Q: The target is DNA topoisomerase I from Flavobacteriaceae, possibly a single domain of it: MKRVGTCPICNKGELLEFEDKFQCNFVENNKQLCNFFIYKSYSKKIITPEMLFDLLHNYETKIYSDFVDDKGEKFEAALKIVHGYINYKFGNQIVDNVKCVNCDGEILRTKQGWGCENYFNRKCGMFIYRSYNGTVMTEDIVRLLVTGNYTPFLNFTSKQGINFQAKLFVNDSTFQVQFDYSLGDCPKCSGTVLKMEKFFGCTNYLSDIKCDFIIWPSIFDYNLSFIDVEILLRGDQTDVKSFRWKDKNFEGRLSLDENFKCKVS

The starting nanobody is: EVQLVESGGGLVQPGRSLTLSCAASGFDFEYDDMGWYRQAPGKQRELVAAIILSFINYADSVKGRFTISRDNAKNSIYLQMNSLRPEDTALYYCAAERRRRRSDVYWGQGTQVTVSS

Predicted starting complex, target first:
Amino acid sequence: MKRVGTCPICNKGELLEFEDKFQCNFVENNKQLCNFFIYKSYSKKIITPEMLFDLLHNYETKIYSDFVDDKGEKFEAALKIVHGYINYKFGNQIVDNVKCVNCDGEILRTKQGWGCENYFNRKCGMFIYRSYNGTVMTEDIVRLLVTGNYTPFLNFTSKQGINFQAKLFVNDSTFQVQFDYSLGDCPKCSGTVLKMEKFFGCTNYLSDIKCDFIIWPSIFDYNLSFIDVEILLRGDQTDVKSFRWKDKNFEGRLSLDENFKCKVS
Amino acid sequence: EVQLVESGGGLVQPGRSLTLSCAASGFDFEYDDMGWYRQAPGKQRELVAAIILSFINYADSVKGRFTISRDNAKNSIYLQMNSLRPEDTALYYCAAERRRRRSDVYWGQGTQVTVSS
Repeated sequence: MKRVGTCPICNKGELLEFEDKFQCNFVENNKQLCNFFIYKSYSKKIITPEMLFDLLHNYETKIYSDFVDDKGEKFEAALKIVHGYINYKFGNQIVDNVKCVNCDGEILRTKQGWGCENYFNRKCGMFIYRSYNGTVMTEDIVRLLVTGNYTPFLNFTSKQGINFQAKLFVNDSTFQVQFDYSLGDCPKCSGTVLKMEKFFGCTNYLSDIKCDFIIWPSIFDYNLSFIDVEILLRGDQTDVKSFRWKDKNFEGRLSLDENFKCKVS
Repeated sequence: EVQLVESGGGLVQPGRSLTLSCAASGFDFEYDDMGWYRQAPGKQRELVAAIILSFINYADSVKGRFTISRDNAKNSIYLQMNSLRPEDTALYYCAAERRRRRSDVYWGQGTQVTVSS
């Protein structure tokens, strides 16, 4: 076995060269007492003798620009030893004043999107693409998503060119960015109100509960916004709106009555 | 415990300005939906302005006259009210809301704004 140098973690073993890695040899009674290793390649970059020397003596390398991620994109990083493992160090890509809700890691801006530093170190799934359905992810959208919050309603375009509105959130088990169409809690039952094809309605309409809560999307030629519906579902009244009925204009405010019907007053 | 404390209300003449403040304690609300609501006597509560990060929404009746802002270091929001009108007379509430599906809403006790000659 070719010896490479003293293990920087335990200072008791030597790193031995294997086919795919350099592994500490500190073993006692067939039990490996130090688990430190360095792969021969990281993100398609082969470890050079200079990099290996820097890791063993300085605990980090200089920055290199020829790493290639799983999507084929080059990125800049150093390698460093953190808590006995090799991690990437992404100094100039950090988004200030925000941490990943899952792992408390720094958030990095990259050419493909924003990701937790531990996503790039394969310890976290948090990654937000540059855009979804024609909508560019701004820094404030990313700050909401990576901290485990929902966005406001945003505008999107389907593959068929149909505009739609949704909130975004990150599923905390899969780390997928998902659409959420919910406008608020149903006031009649335990369901949620969504925009359906022809009305705003409760999710329990088609369940065994058969909830009949509806808000019609137009009243007296006024088209309700998603914000209007959110206000109504909170039990509040809207601001003054302009209505039209039989060629007469009038003003009023929308609210839900005691029977959960939308009224103008 | 979570507290929202409003201040800055008072009696003002029409056309004048006021600044309302809301200081939050007990939680850090940096990523929460915060806002100002108002309720005139005998009327339902209504939204005046809401803010989450840089996303701002105003009631149409206050656009161009009122400005909401946030200072995360002070865990506070503000409402600059310019060109005040008698119909702006109300009890003004600060609120903080999680934008998660299960909303927790925290309300302040309110500060009175009265606009009259």

A: Nothing here has been measured, so every structure and every effect on binding is a model's prediction.

Q: Numbering each chain sequentially, what do the binder mutations Y31→F in CDR1 and R99→K in CDR3 do?

A: They are predicted to be very damaging, leaving no reliable bound pose. Binder Y31 rests against target R143, L144 and T147 and hydrogen-bonds to the backbone of N97, while binder R99 only grazes the region around target Y150. Phenylalanine keeps the ring but lacks the hydroxyl, which may matter, though the two mutations cannot be separated.

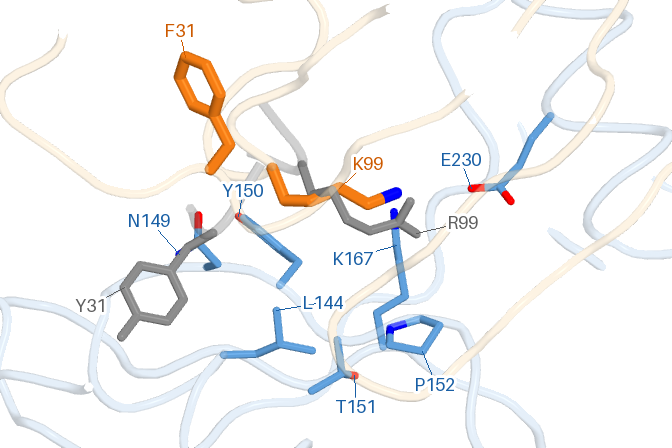
Y31→F and R99→K near target L144, Y150 and P152, with old side chains gray, new ones orange and target residues blue. These views use one predicted model apiece and draw its polar contacts as dashes; the discussion ignores those that don't recur across predictions.

Q: Back on the starting design, what about D32→L in CDR1 and N57→L in CDR2?

A: The modelled interaction gets much weaker, and the binder's placement becomes uncertain. Binder D32 has no stable contact and N57 only brushes target I227, so the contacts do not explain the loss.

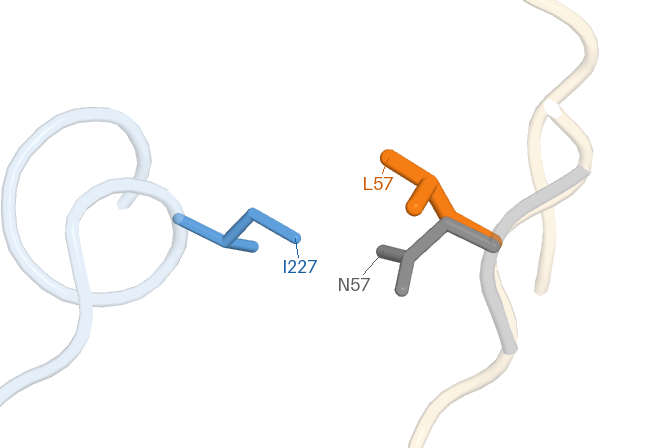
N57→L, overlaid on the earlier pose, beside target I227.

Q: And Y31→R with S54→T in CDR2?

A: This step is also predicted to be severely damaging, with no dependable pose. Binder S54 hydrogen-bonds to target D140 through both backbone and side chain, an arrangement that threonine's extra methyl might crowd. Arginine at 31 replaces an aromatic ring with a positive charge, which target R143 could repel.

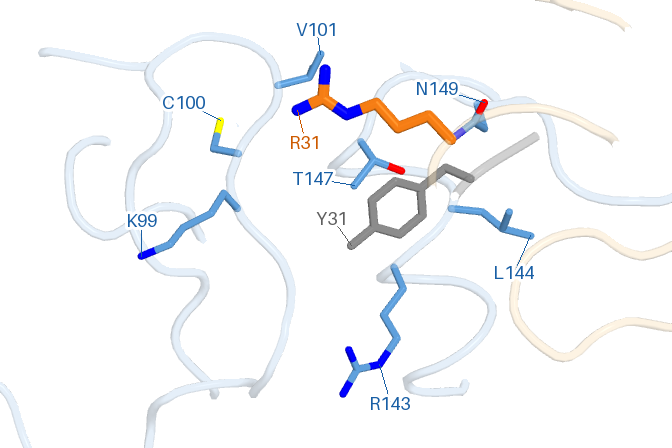
Y31→R among target V101, R143, L144 and T147.

Q: How do L53→F in CDR2 and R101→W in CDR3 fare?

A: Predicted binding falls sharply, and no clear pose emerges. Binder L53 lies against target D140 and L144, whereas R101 hardly reaches target D185. A rigid ring may fit poorly in the leucine's place, but the bulky tryptophan could also contribute.

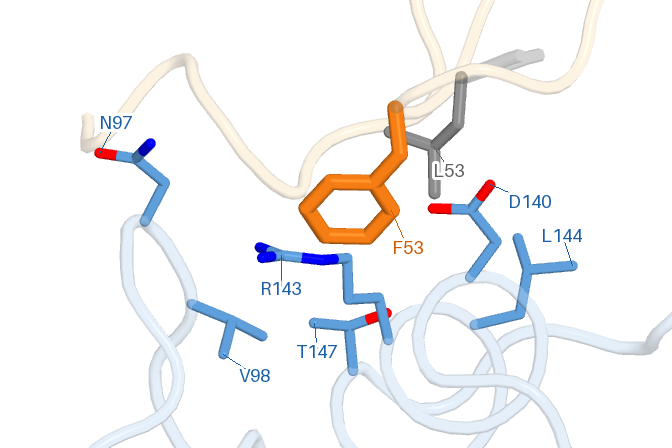
L53→F near target D140, R143 and L144.

Q: What happens with Y31→D and, in CDR3, R100→G?

A: The modelled interaction is far weaker, without a settled pose. Aspartate could in principle pair with target R143, but it probably cannot cover L144 and T147 as the ring does. Binder R100 only skims target T147 to Y150, although glycine there could loosen the loop.

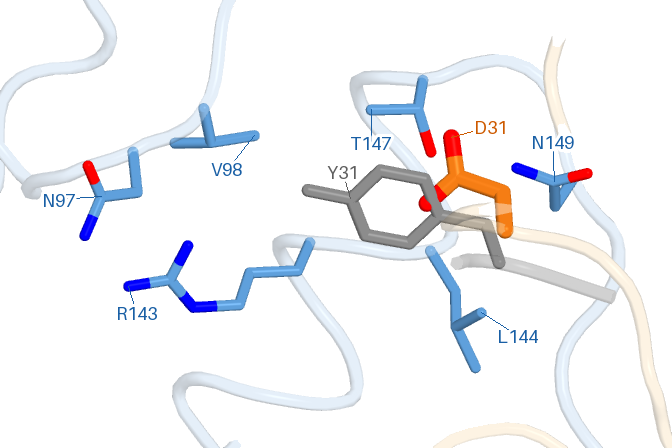
Y31→D, overlaid on the earlier pose, with target N97, R143, L144 and T147.

Q: What about I52→L in CDR2 with V105→T in CDR3?

A: This step is predicted to be highly advantageous and becomes the running best. Binder I52 touches target L144, and leucine keeps that contact while also reaching P152. It is just as hydrophobic but branches farther from the backbone, which may suit this patch better. Position 105 has no stable target contact before or after.

Elsewhere, binder R99 gains hydrogen bonds to the backbone of target Y150 and T151, while binder Y37 loses its bond to target R234. The contacts point toward L52, but an indirect effect of T105 cannot be excluded. Both are carried forward.

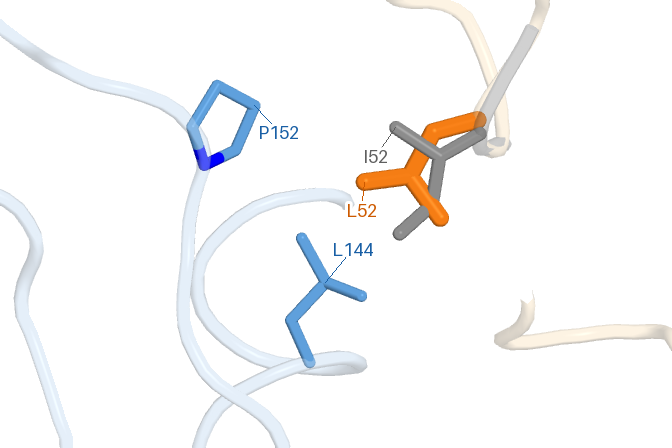
I52→L with target L144 and P152.

Q: On that design, what do L53→W and R100→T do?

A: They are predicted to be very damaging, and the binder cannot be placed with confidence. In the running best, binder R100 lies against target G148 and hydrogen-bonds to the backbone of T147 and G148. Threonine is probably too short to do the same, and tryptophan may be too large for the spot beside target D140 and L144.

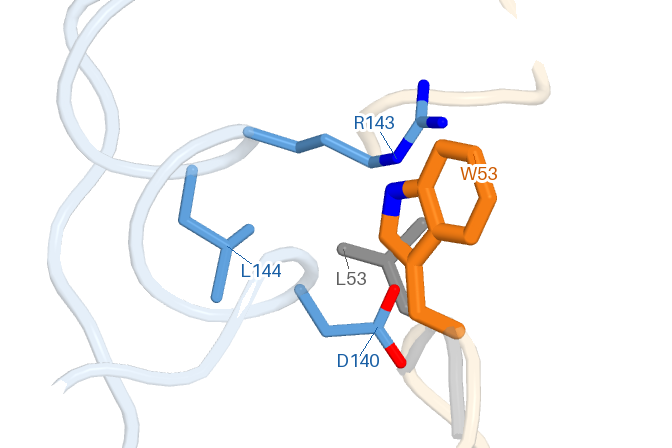
L53→W, overlaid on the earlier pose, near target D140, R143 and L144.

Q: And R100→K with D104→K, both in CDR3?

A: The modelled interaction gets stronger, so both mutations join the running best. Binder K100 keeps a hydrogen bond to the backbone of target G148, gives up the one to T147 and gains one to N149. A long, flexible donor seems well suited to this target loop.

Position 104 makes no lasting contact either way, though reversing its charge could act indirectly. Meanwhile, binder F55 loses its contact with target I141, and binder R99 now sits near the similarly charged target K167.

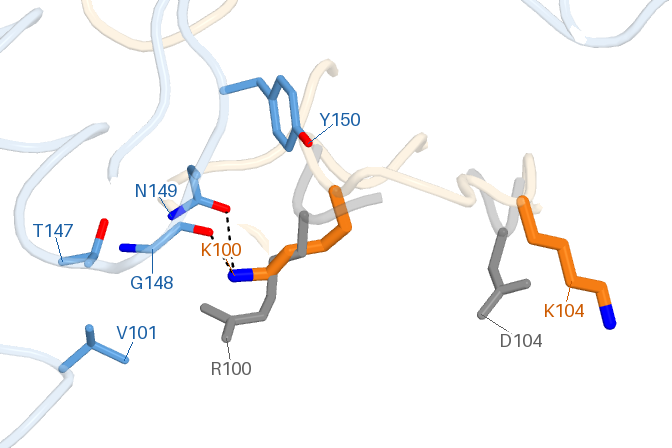
R100→K and D104→K with target T147, G148, N149 and Y150.

Q: From there, how do L53→V and K100→N turn out?

A: Expected binding drops steeply, with no trustworthy pose. Both mutations shorten a side chain that touches the target. Valine stays hydrophobic but may fall short of target D140 and L144, and asparagine can donate hydrogen bonds but may not reach G148 and N149.

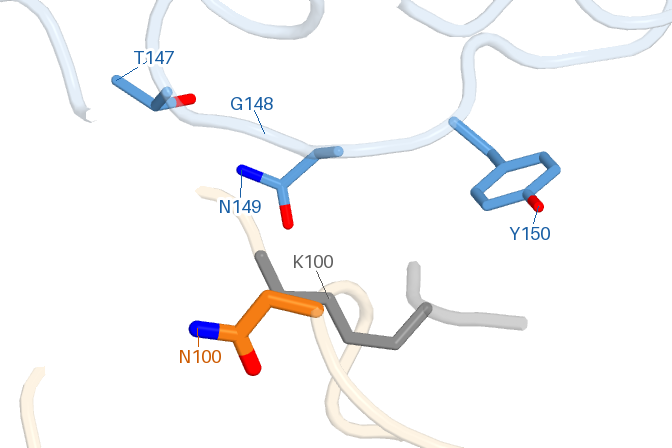
K100→N, overlaid on the earlier pose, beside target G148 and N149.

Q: What about L53→D with E97→D in CDR3?

A: The pair is predicted to be heavily damaging and leaves the pose unresolved. Aspartate at 53 would put a negative charge beside target D140 and remove a hydrophobic partner for L144. Binder E97 forms a salt bridge with target R234, which a shorter acid might struggle to keep.

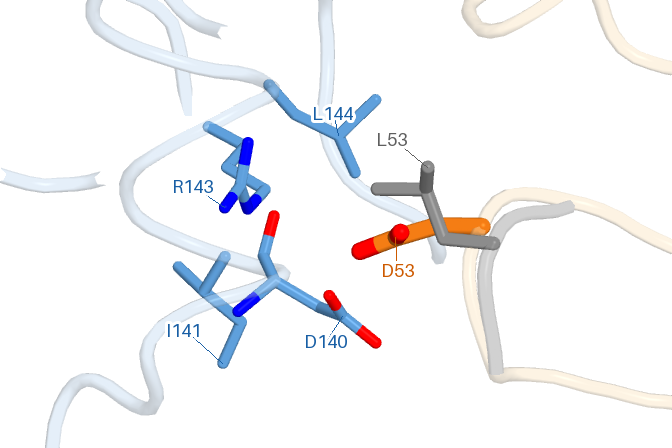
L53→D, overlaid on the earlier pose, with target D140, I141, R143 and L144.

Q: What do R99→T and K100→H do?

A: They make the modelled interaction much weaker, with no convincing pose. Binder R99 lies along target N149 and Y150, pairs backbone to backbone with Y150, and hydrogen-bonds through its side chain to the backbone of Y150 and T151. Threonine is unlikely to span that stretch, and histidine at 100 is shorter than lysine and mostly uncharged.

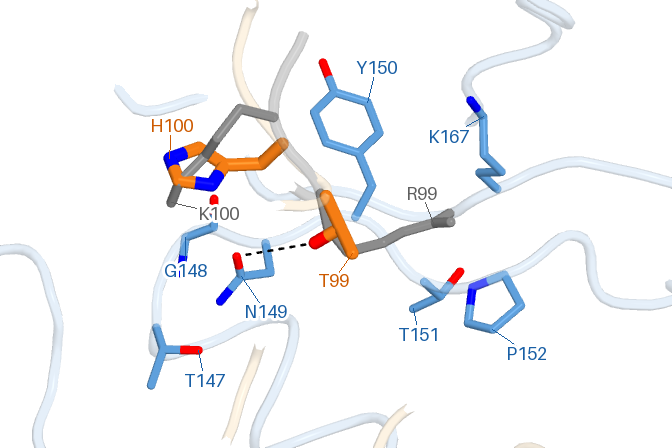
R99→T and K100→H along target T147 to P152, with K167.

Q: And F55→I in CDR2 with R99→Y?

A: A large loss is predicted, and the binder finds no definite position. Binder F55 rests on target P152, and aromatic faces often suit proline rings, so isoleucine may be a poorer partner. Tyrosine at 99 is large but lacks the guanidinium group that lets arginine bond to neighbouring backbone carbonyls.

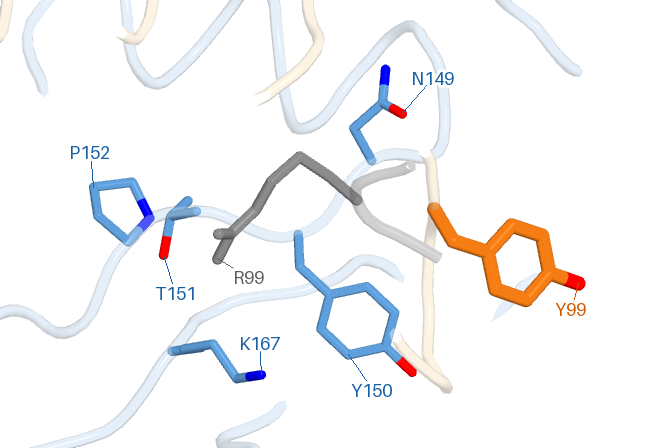
R99→Y near target N149, Y150, T151, P152 and K167.

Q: How does L53→N with R99→T compare?

A: It is predicted to be far weaker than the running best, again without a reliable pose. Asparagine is close to leucine in size but polar, so it probably suits target L144 less well. R99→T also appears in an earlier damaging step, so it could account for the loss by itself.

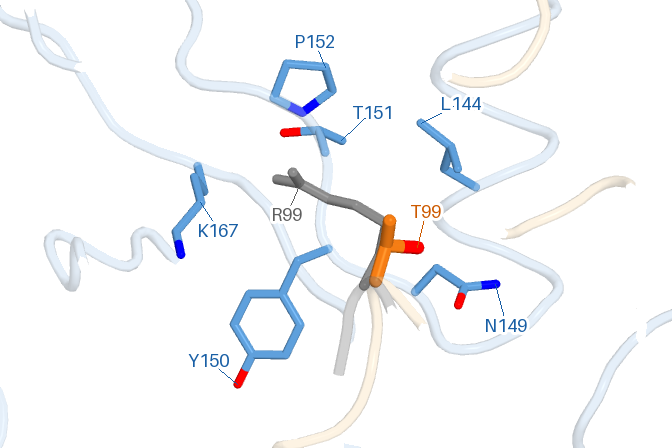
R99→T, overlaid on the earlier pose, with target N149, Y150, T151 and P152.

Q: What about E97→Y with R99→Y?

A: This step is predicted to be strongly damaging, with no well-defined complex. Neutral tyrosine cannot replace the salt bridge from binder E97 to target R234, and at 99 it probably forfeits arginine's bonds to the target backbone. Either change could be responsible.

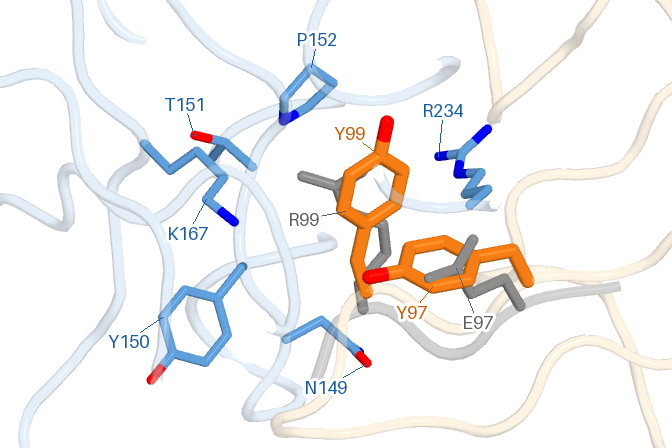
E97→Y and R99→Y with target Y150, T151, K167 and R234.

Q: Which design ranks best overall?

A: The one carrying I52→L, R100→K, D104→K and V105→T. It has a confidently modelled interface and is predicted to bind far better than the start.

Its sequence is: EVQLVESGGGLVQPGRSLTLSCAASGFDFEYDDMGWYRQAPGKQRELVAAILLSFINYADSVKGRFTISRDNAKNSIYLQMNSLRPEDTALYYCAAERRKRRSKTYWGQGTQVTVSS

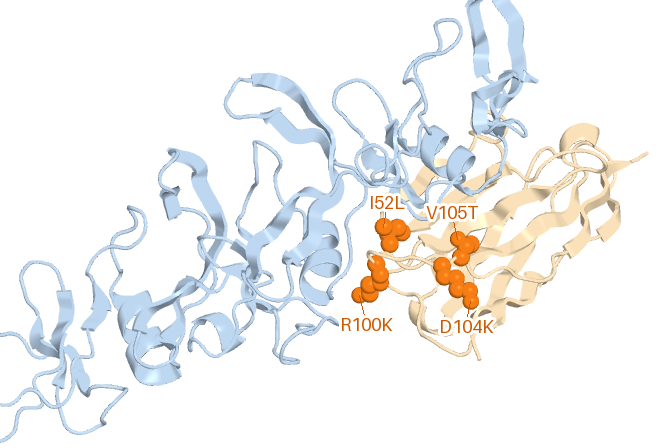
The whole final complex, with the target pale blue, the binder pale orange and side chains that differ from the start as orange spheres.

Q: So what does this target want from a binder?

A: The predictions favor hydrophobic cover around target L144 and P152, supplied by binder Y31, L52, L53 and F55, with the small, polar S54 bonding to target D140. In CDR3 they favor long, positive hydrogen-bond donors, R99 and K100, along the target loop from G148 to T151, and the acidic E97 opposite target R234.

Other modelled contacts are never varied. Binder framework residues R45 and E46 form salt bridges with target D236 and R253 respectively, binder L47 rests on target I231, and binder Q44 and S61 hydrogen-bond to target Q237 and D239.

The predictions disfavor aromatic, shorter or polar replacements for binder L53, shorter side chains at 100, and the substitutions tried at Y31, S54, F55, E97 and R99. Because mutations always come in pairs here, each preference for a single position remains an inference.